Engineer: The target is a DUF4286 domain-containing protein from Capnocytophaga: MYIYNLTSVVSIEVQKQWLDWLKNEYALSIKNKGQIDEIRVFKILNLEKEHTYAIHHQTSSPQNLMSFIQEDIPKIQAECFRKFSDKVLMFGTELKEIEL

The starting binder is a nanobody: DVQLVESGGGLVQPGGSLRLSCAASGFTSRFYTMGWFRQAPGKEREFIGAIIVVLGLIYYADSEQGRFTISRDNSKNTLYLQMNSLRPEDTAVYYCAKRRGFLSMRDAVDYVDYWGQGTLVTVSS

Folding the sequences together gives this model.
Amino acid sequence: MYIYNLTSVVSIEVQKQWLDWLKNEYALSIKNKGQIDEIRVFKILNLEKEHTYAIHHQTSSPQNLMSFIQEDIPKIQAECFRKFSDKVLMFGTELKEIEL
Amino acid sequence: DVQLVESGGGLVQPGGSLRLSCAASGFTSRFYTMGWFRQAPGKEREFIGAIIVVLGLIYYADSEQGRFTISRDNSKNTLYLQMNSLRPEDTAVYYCAKRRGFLSMRDAVDYVDYWGQGTLVTVSS
């Protein structure tokens, strides 16, 4: 299993709008392309000064992961900057599940 | 006004060390990444490493061989690049950059909002 983890540091000023965008627009638009099987959003605990979230984009296909990164991630960054400017910072990491 | 000012470049012998500084000013938000890039004569700009400022997380290019260390002085808004065991191949103009994040190491130059003017490092015997 593969995950593209998108970590987002979100200012309190736009937090509600950003969460609404995730719930009402973001997840649906990504899943409609069929490359990502599941999206989960987590709030990172014990970060006293900042509201930080992890958005997991899960797929079983390494080809779909690569297509998501090449085709969708640049658009996501541009849309996030257009909507939230410098009040949201996003950065990504690619993860592969290690079986225990 | 957003400004990035690099300093600390110069001539150094192979095997020597230099510490580069990047003073940052004029930012209205803490939600950014600062990084170091370099450009050797006739080459494209190459990513070295970066810090996610608000989180204090540092990461390096996959090609980095452990000779370079990034650090930051929060009280001075200054990013450092400590370069050790310098080789002639490290001769380049070194750039500080501010970017709105990074989405992939393959896109390291993308989304750079501001570049510094650069500081020349020459490694020569």

What is the site like?

Analyst: It spans target strands bearing Tyr4, Val9, Leu89, Met90 and Phe91, a helix with Ile73 and Gln77, and polar loop residues including Ser11, Glu50, Asp86 and Lys87. Numbering is sequential along each chain, with no antibody scheme. All structures and binding effects here are computed, and would need experiments to confirm them. Each trial is compared with the reference, the best design so far.

Engineer: What does S104W do in the binder's CDR3?

Analyst: The starting design has no reliable pose, so Ser104 has no assignable contacts. The swap is predicted to be deleterious. The pose stays uncertain with tryptophan, leaving no structural explanation.

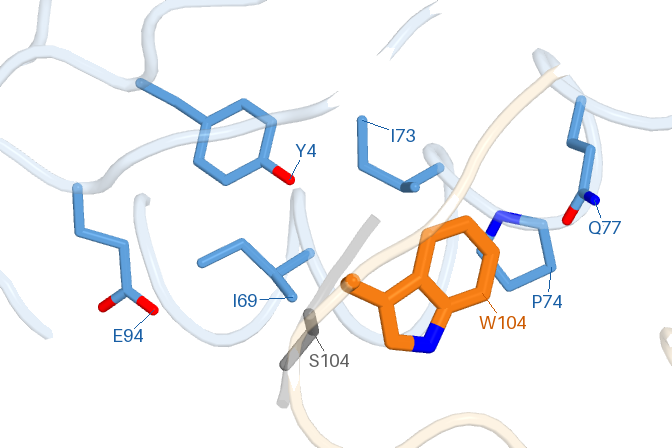
S104W, with the old side chain gray, the new one orange, and target residues including Tyr4, Ile73 and Gln77 blue. Dashes in these pictures mark polar contacts in a single prediction; the discussion ignores those that don't recur across predictions.

Engineer: And S29V, in CDR1?

Analyst: Ser29 likewise has no known partner. Valine comes out behind in the prediction, and the nanobody still cannot be placed with confidence.

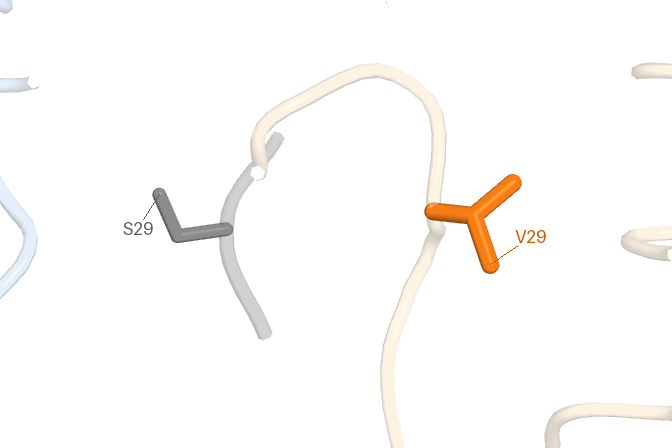
S29V, with the old binder laid onto the new pose and no target residue near enough to draw.

Engineer: What about T28Y and R30H together?

Analyst: Neither CDR1 residue has dependable contacts beforehand. The predicted effect is negative. The pose remains unresolved, and neither swap can be blamed individually.

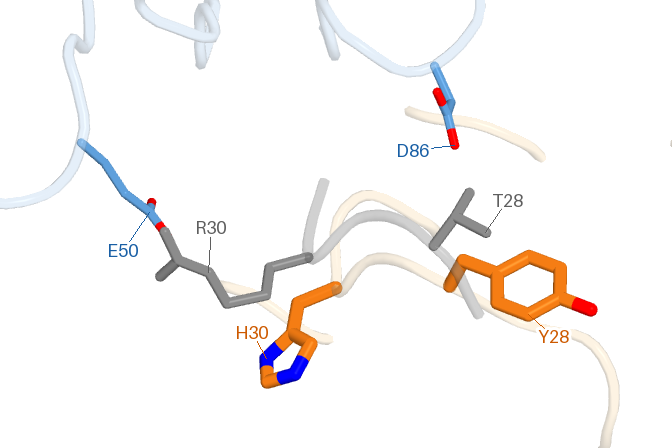
T28Y and R30H with target Glu50 and Asp86.

Engineer: How does T33Y in CDR1 fare with L55E in CDR2?

Analyst: What Thr33 and Leu55 touch is also unknown. Predicted binding is weaker. No trustworthy pose emerges to explain why, and the starting design remains the reference.

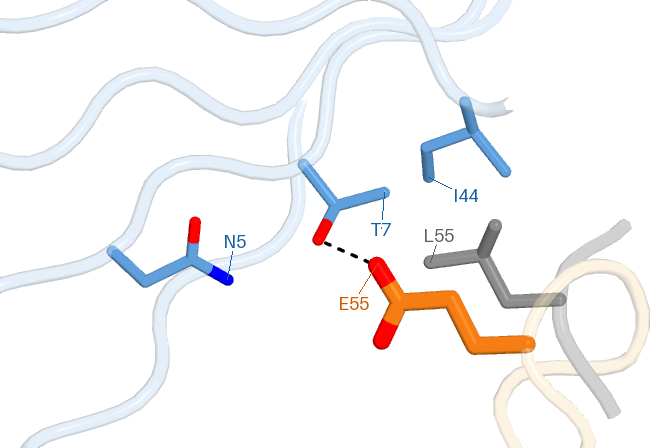
L55E with target Asn5, Thr7 and Ile44, the old binder laid onto the new pose.

Engineer: What about F31R with T33V, both in CDR1?

Analyst: Phe31 and Thr33 have no defined contacts. The pair gives a predicted gain, and both swaps enter the reference. There is now a credible pose: Arg31 lies against target Val9, Ser11, Lys87 and Leu89, forms a salt bridge with Glu50, and hydrogen-bonds to the backbone of Asp86 and Lys87. Val33 rests on target Leu89. Arginine plausibly suits this spot because its long stem covers nonpolar surface while its charged tip reaches polar partners, though this trial cannot divide the credit.

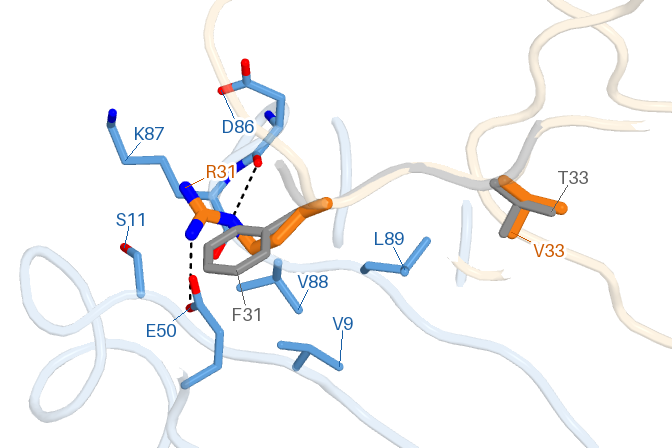
F31R and T33V with target Val9, Glu50, Asp86, Lys87 and Leu89.

Engineer: What happens between those two, with Y32T?

Analyst: Tyr32 only grazes target Leu89. The swap is predicted to be deleterious. Threonine grazes it too, but binder Phe102 loses its packing against target Phe91, so the tyrosine may help support CDR3.

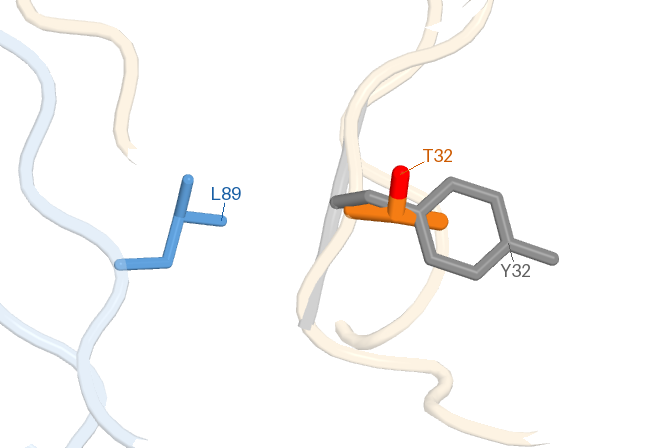
Y32T with target Leu89.

Engineer: And R31N?

Analyst: Arg31 holds the salt bridge and backbone hydrogen bonds just described. Predicted binding is far weaker. With asparagine, the pose becomes unreliable again, probably because a short, neutral amide cannot span the same partners.

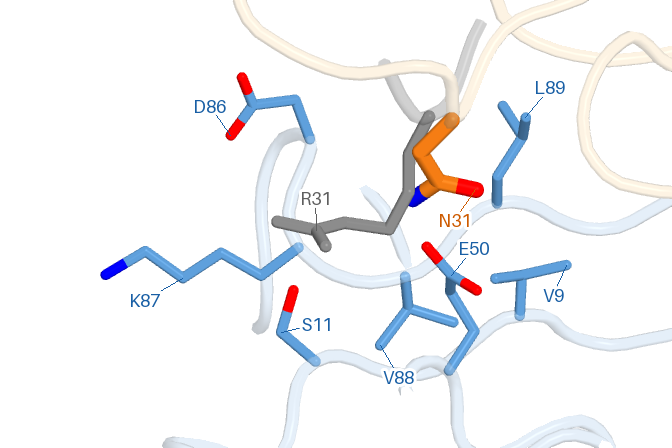
R31N with target Ser11, Glu50, Asp86 and Lys87.

Engineer: What about R31K combined with Y32A?

Analyst: This replaces the same arginine and the tyrosine beside target Leu89. The result is a large predicted loss, with no dependable pose. Lysine keeps the charge but lacks arginine's flat, multiply hydrogen-bonding tip. That may matter, although removing the tyrosine ring could also be responsible.

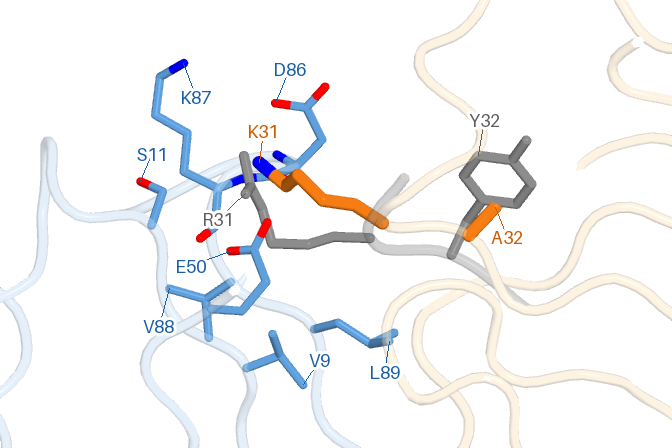
R31K and Y32A laid onto the earlier design's pose, with target Glu50, Asp86 and Leu89.

Engineer: What does Y59F do in CDR2?

Analyst: Tyr59 has no consistent target contact in the reference. The swap is predicted to be neutral and is not kept. Phe59 meets target Phe91, but that extra contact apparently adds little.

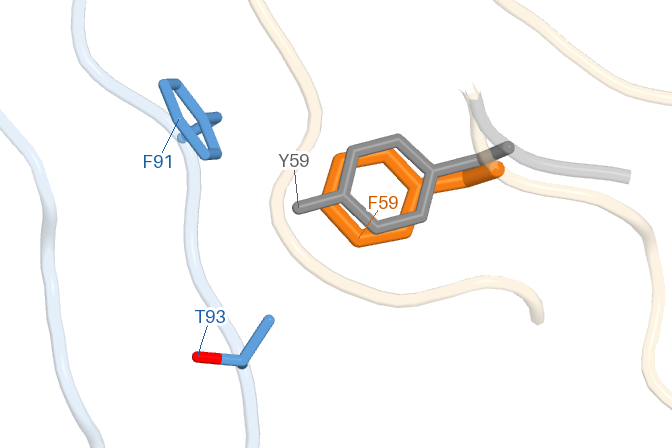
Y59F with target Phe91 and Thr93.

Engineer: And Y59E together with L103R in CDR3?

Analyst: Tyr59 lacks a steady partner, while Leu103 sits against target Ile73 and Gln77 and hydrogen-bonds through its backbone to Tyr4. Predicted binding is about the same, so the reference stands. Glu59 finds no lasting contact. Arg103 keeps the Tyr4 bond, lies along target Ile69, Ile73 and Pro74, and bonds to the backbone of Gln70. The helix seems to accommodate a long charged side chain, though the two swaps could offset each other.

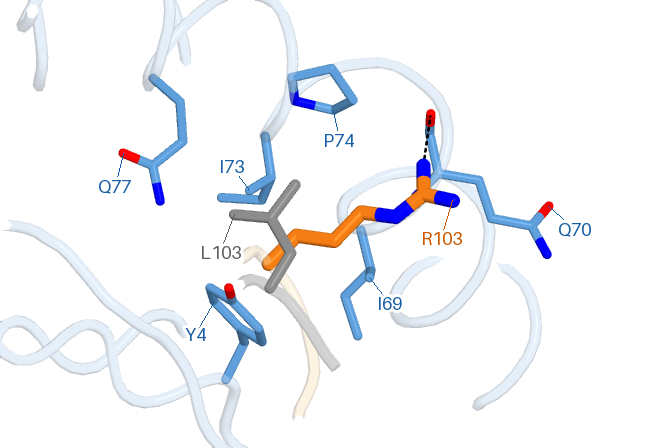
L103R with target Tyr4, Ile69, Gln70, Ile73 and Pro74.

Engineer: What about L103F alone?

Analyst: Leu103 again starts against the helix, bonded to target Tyr4. Phenylalanine comes out ahead in the prediction and joins the reference. It packs against target Phe91 and pairs backbone to backbone with Met90 and Gly92. Binder Phe102 gives up its contacts with Phe91 and Gly92, while binder Gly101 gains a backbone bond to Met90, Arg99 bonds to Gln77, and Tyr59 reaches Phe91. The aromatic ring may seat CDR3 differently along the target strand.

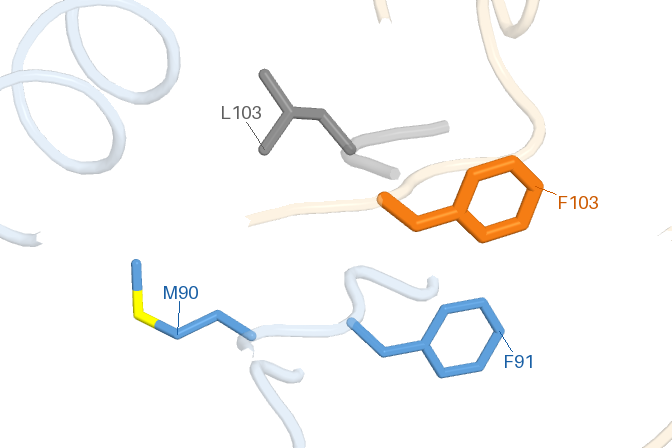
L103F with target Met90 and Phe91, the old binder laid onto the new pose.

Engineer: How does L55N fare in CDR2?

Analyst: Leu55 rests on target Val9. The predicted effect is strongly negative. Asn55 touches target Leu47 instead. Binder Arg99 and Arg100 lose Gln77 and Phe81 respectively, although Arg106 picks up target Glu94. A polar amide is probably a poor substitute for leucine on this hydrophobic patch.

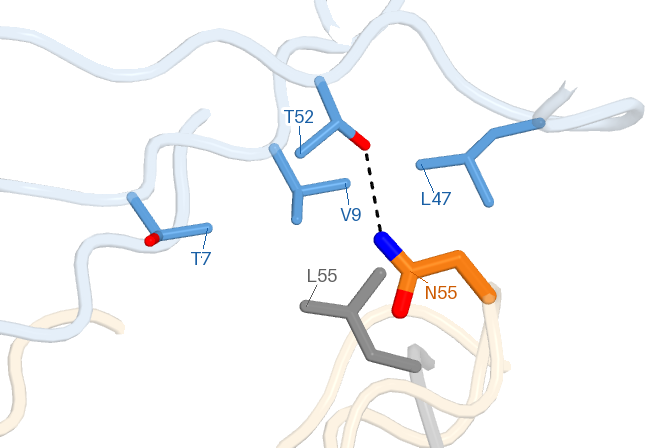
L55N with target Thr7, Val9, Leu47 and Thr52.

Engineer: And Y59R?

Analyst: Tyr59 now lies against target Phe91. Arginine comes out behind in the prediction. It only brushes Phe91, and the binder loses Val33's contact with Leu89 and Arg99's bond to Gln77, despite added packing from Arg31 and Leu57. A ring may suit position 59 in this pose, although glutamate appears tolerated in the earlier paired trial.

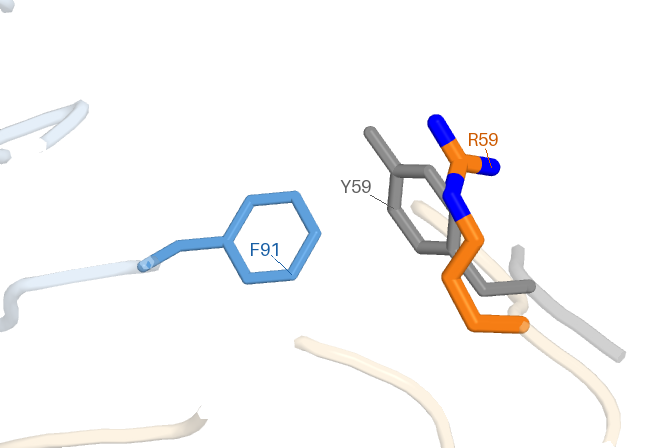
Y59R with target Phe91.

Engineer: What does R99L do in CDR3?

Analyst: Arg99 hydrogen-bonds to target Gln77. The swap is predicted to be beneficial and is carried forward. Leu99 itself has no steady target contact. Binder Arg31 takes over Leu89 from Val33, Leu57 takes over Phe91 as Tyr59 moves to Thr93, and Arg100 leaves Phe81. The benefit may come indirectly through loop shape, but the contacts do not settle it.

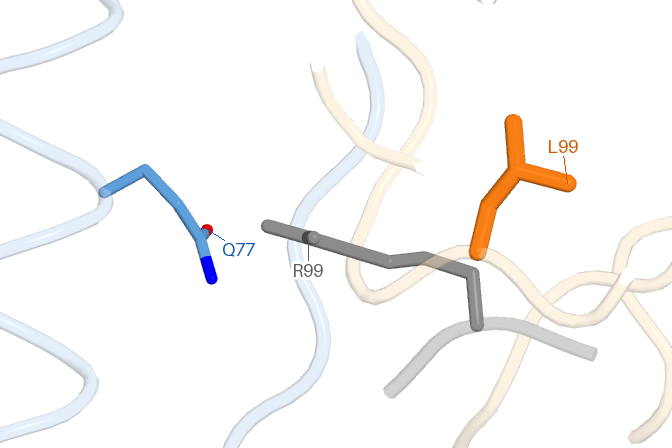
R99L with target Gln77.

Engineer: And D110N, further along CDR3?

Analyst: Asp110 makes no persistent contact with the target. The prediction is essentially unchanged, and so the reference stays. Asn110 has no partner either, and a new hydrogen bond from binder Thr28 to target Asp86 brings no evident advantage.

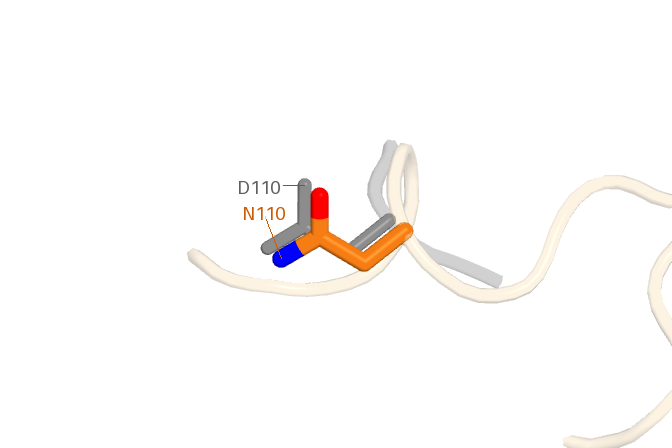
D110N, with no target residue near enough to draw.

Engineer: What about R31H with R100G?

Analyst: In this reference, Arg31 contacts target Val9, Ser11, Lys87 and Leu89 and bonds to the Asp86 backbone. Arg100, in CDR3, just skims Gln77 and Leu89. The pair comes out far behind in the prediction. Yet His31 keeps most of those contacts, dropping Val9 and adding a bond to the Lys87 backbone, and Gly100 still skims Leu89. Binder Leu55 and Leu57 lose target Phe91, while Tyr59 returns to it and Gly101 and Phe102 gain contacts. Histidine's shorter reach or glycine's flexibility could be the cause.

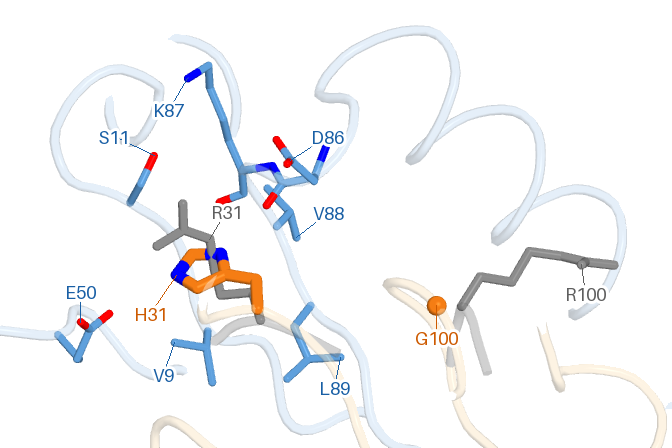
R31H and R100G with target Val9, Ser11, Asp86, Lys87 and Leu89.

Engineer: And Y32F with Y111V?

Analyst: Tyr32 lightly touches target Leu89, and Tyr111 in CDR3 leans on Gln77. Predicted binding is much weaker. Phe32 keeps the light touch, whereas Val111 has no steady contact. Losing the ring against the helix is a plausible reason, but the missing Tyr32 hydroxyl could also matter.

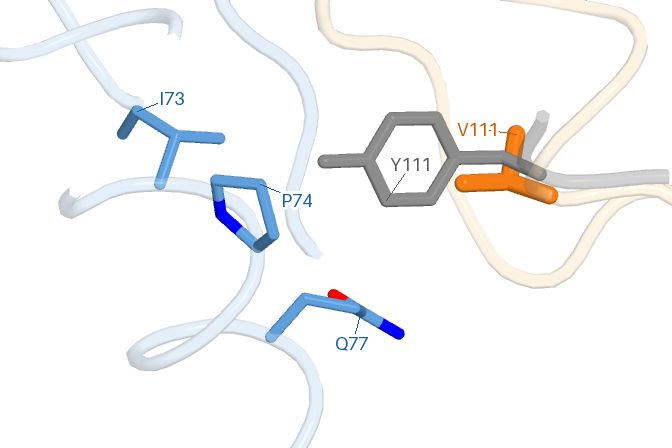
Y111V with target Ile73, Pro74 and Gln77.

Engineer: Which design is best overall?

Analyst: The one carrying F31R, T33V, R99L and L103F: DVQLVESGGGLVQPGGSLRLSCAASGFTSRRYVMGWFRQAPGKEREFIGAIIVVLGLIYYADSEQGRFTISRDNSKNTLYLQMNSLRPEDTAVYYCAKLRGFFSMRDAVDYVDYWGQGTLVTVSS

Its predicted binding is far stronger than the starting design's, with moderate confidence in the modelled interface.

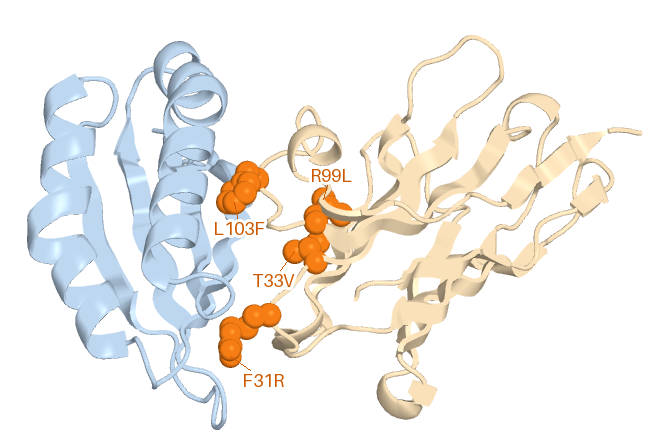
The final complex, with the target pale blue, the binder pale orange, and side chains that differ from the start as orange spheres.

Engineer: So what does this target want from a binder?

Analyst: The predictions favor arginine at binder position 31, lying across target Val9 and Leu89 and reaching the Asp86 backbone. Its salt bridge to Glu50 is absent from the final model, so reach and hydrogen bonding may count for more than charge alone.

They also favor a hydrophobic CDR2, with Ile52, Val54, Leu55 and Leu57 covering target Val9 and Phe91, and Tyr59 on Thr93. In CDR3 they favor phenylalanine at 103. Its contacts vary between models, but in the final one it packs among target Leu6, Ile73, Gln77, Met90 and Phe91 and bonds through its backbone to Tyr4. Alongside it, binder Phe102 pairs with the Gly92 backbone and Tyr111 rests on Gln77. Leucine is preferred to arginine at 99, despite making no steady contact.

The predictions argue against asparagine at 31 or 55 most strongly, and also against threonine at 32 and arginine at 59. Lysine or histidine at 31, glycine at 100 and valine at 111 look risky too, though that evidence comes only from paired swaps.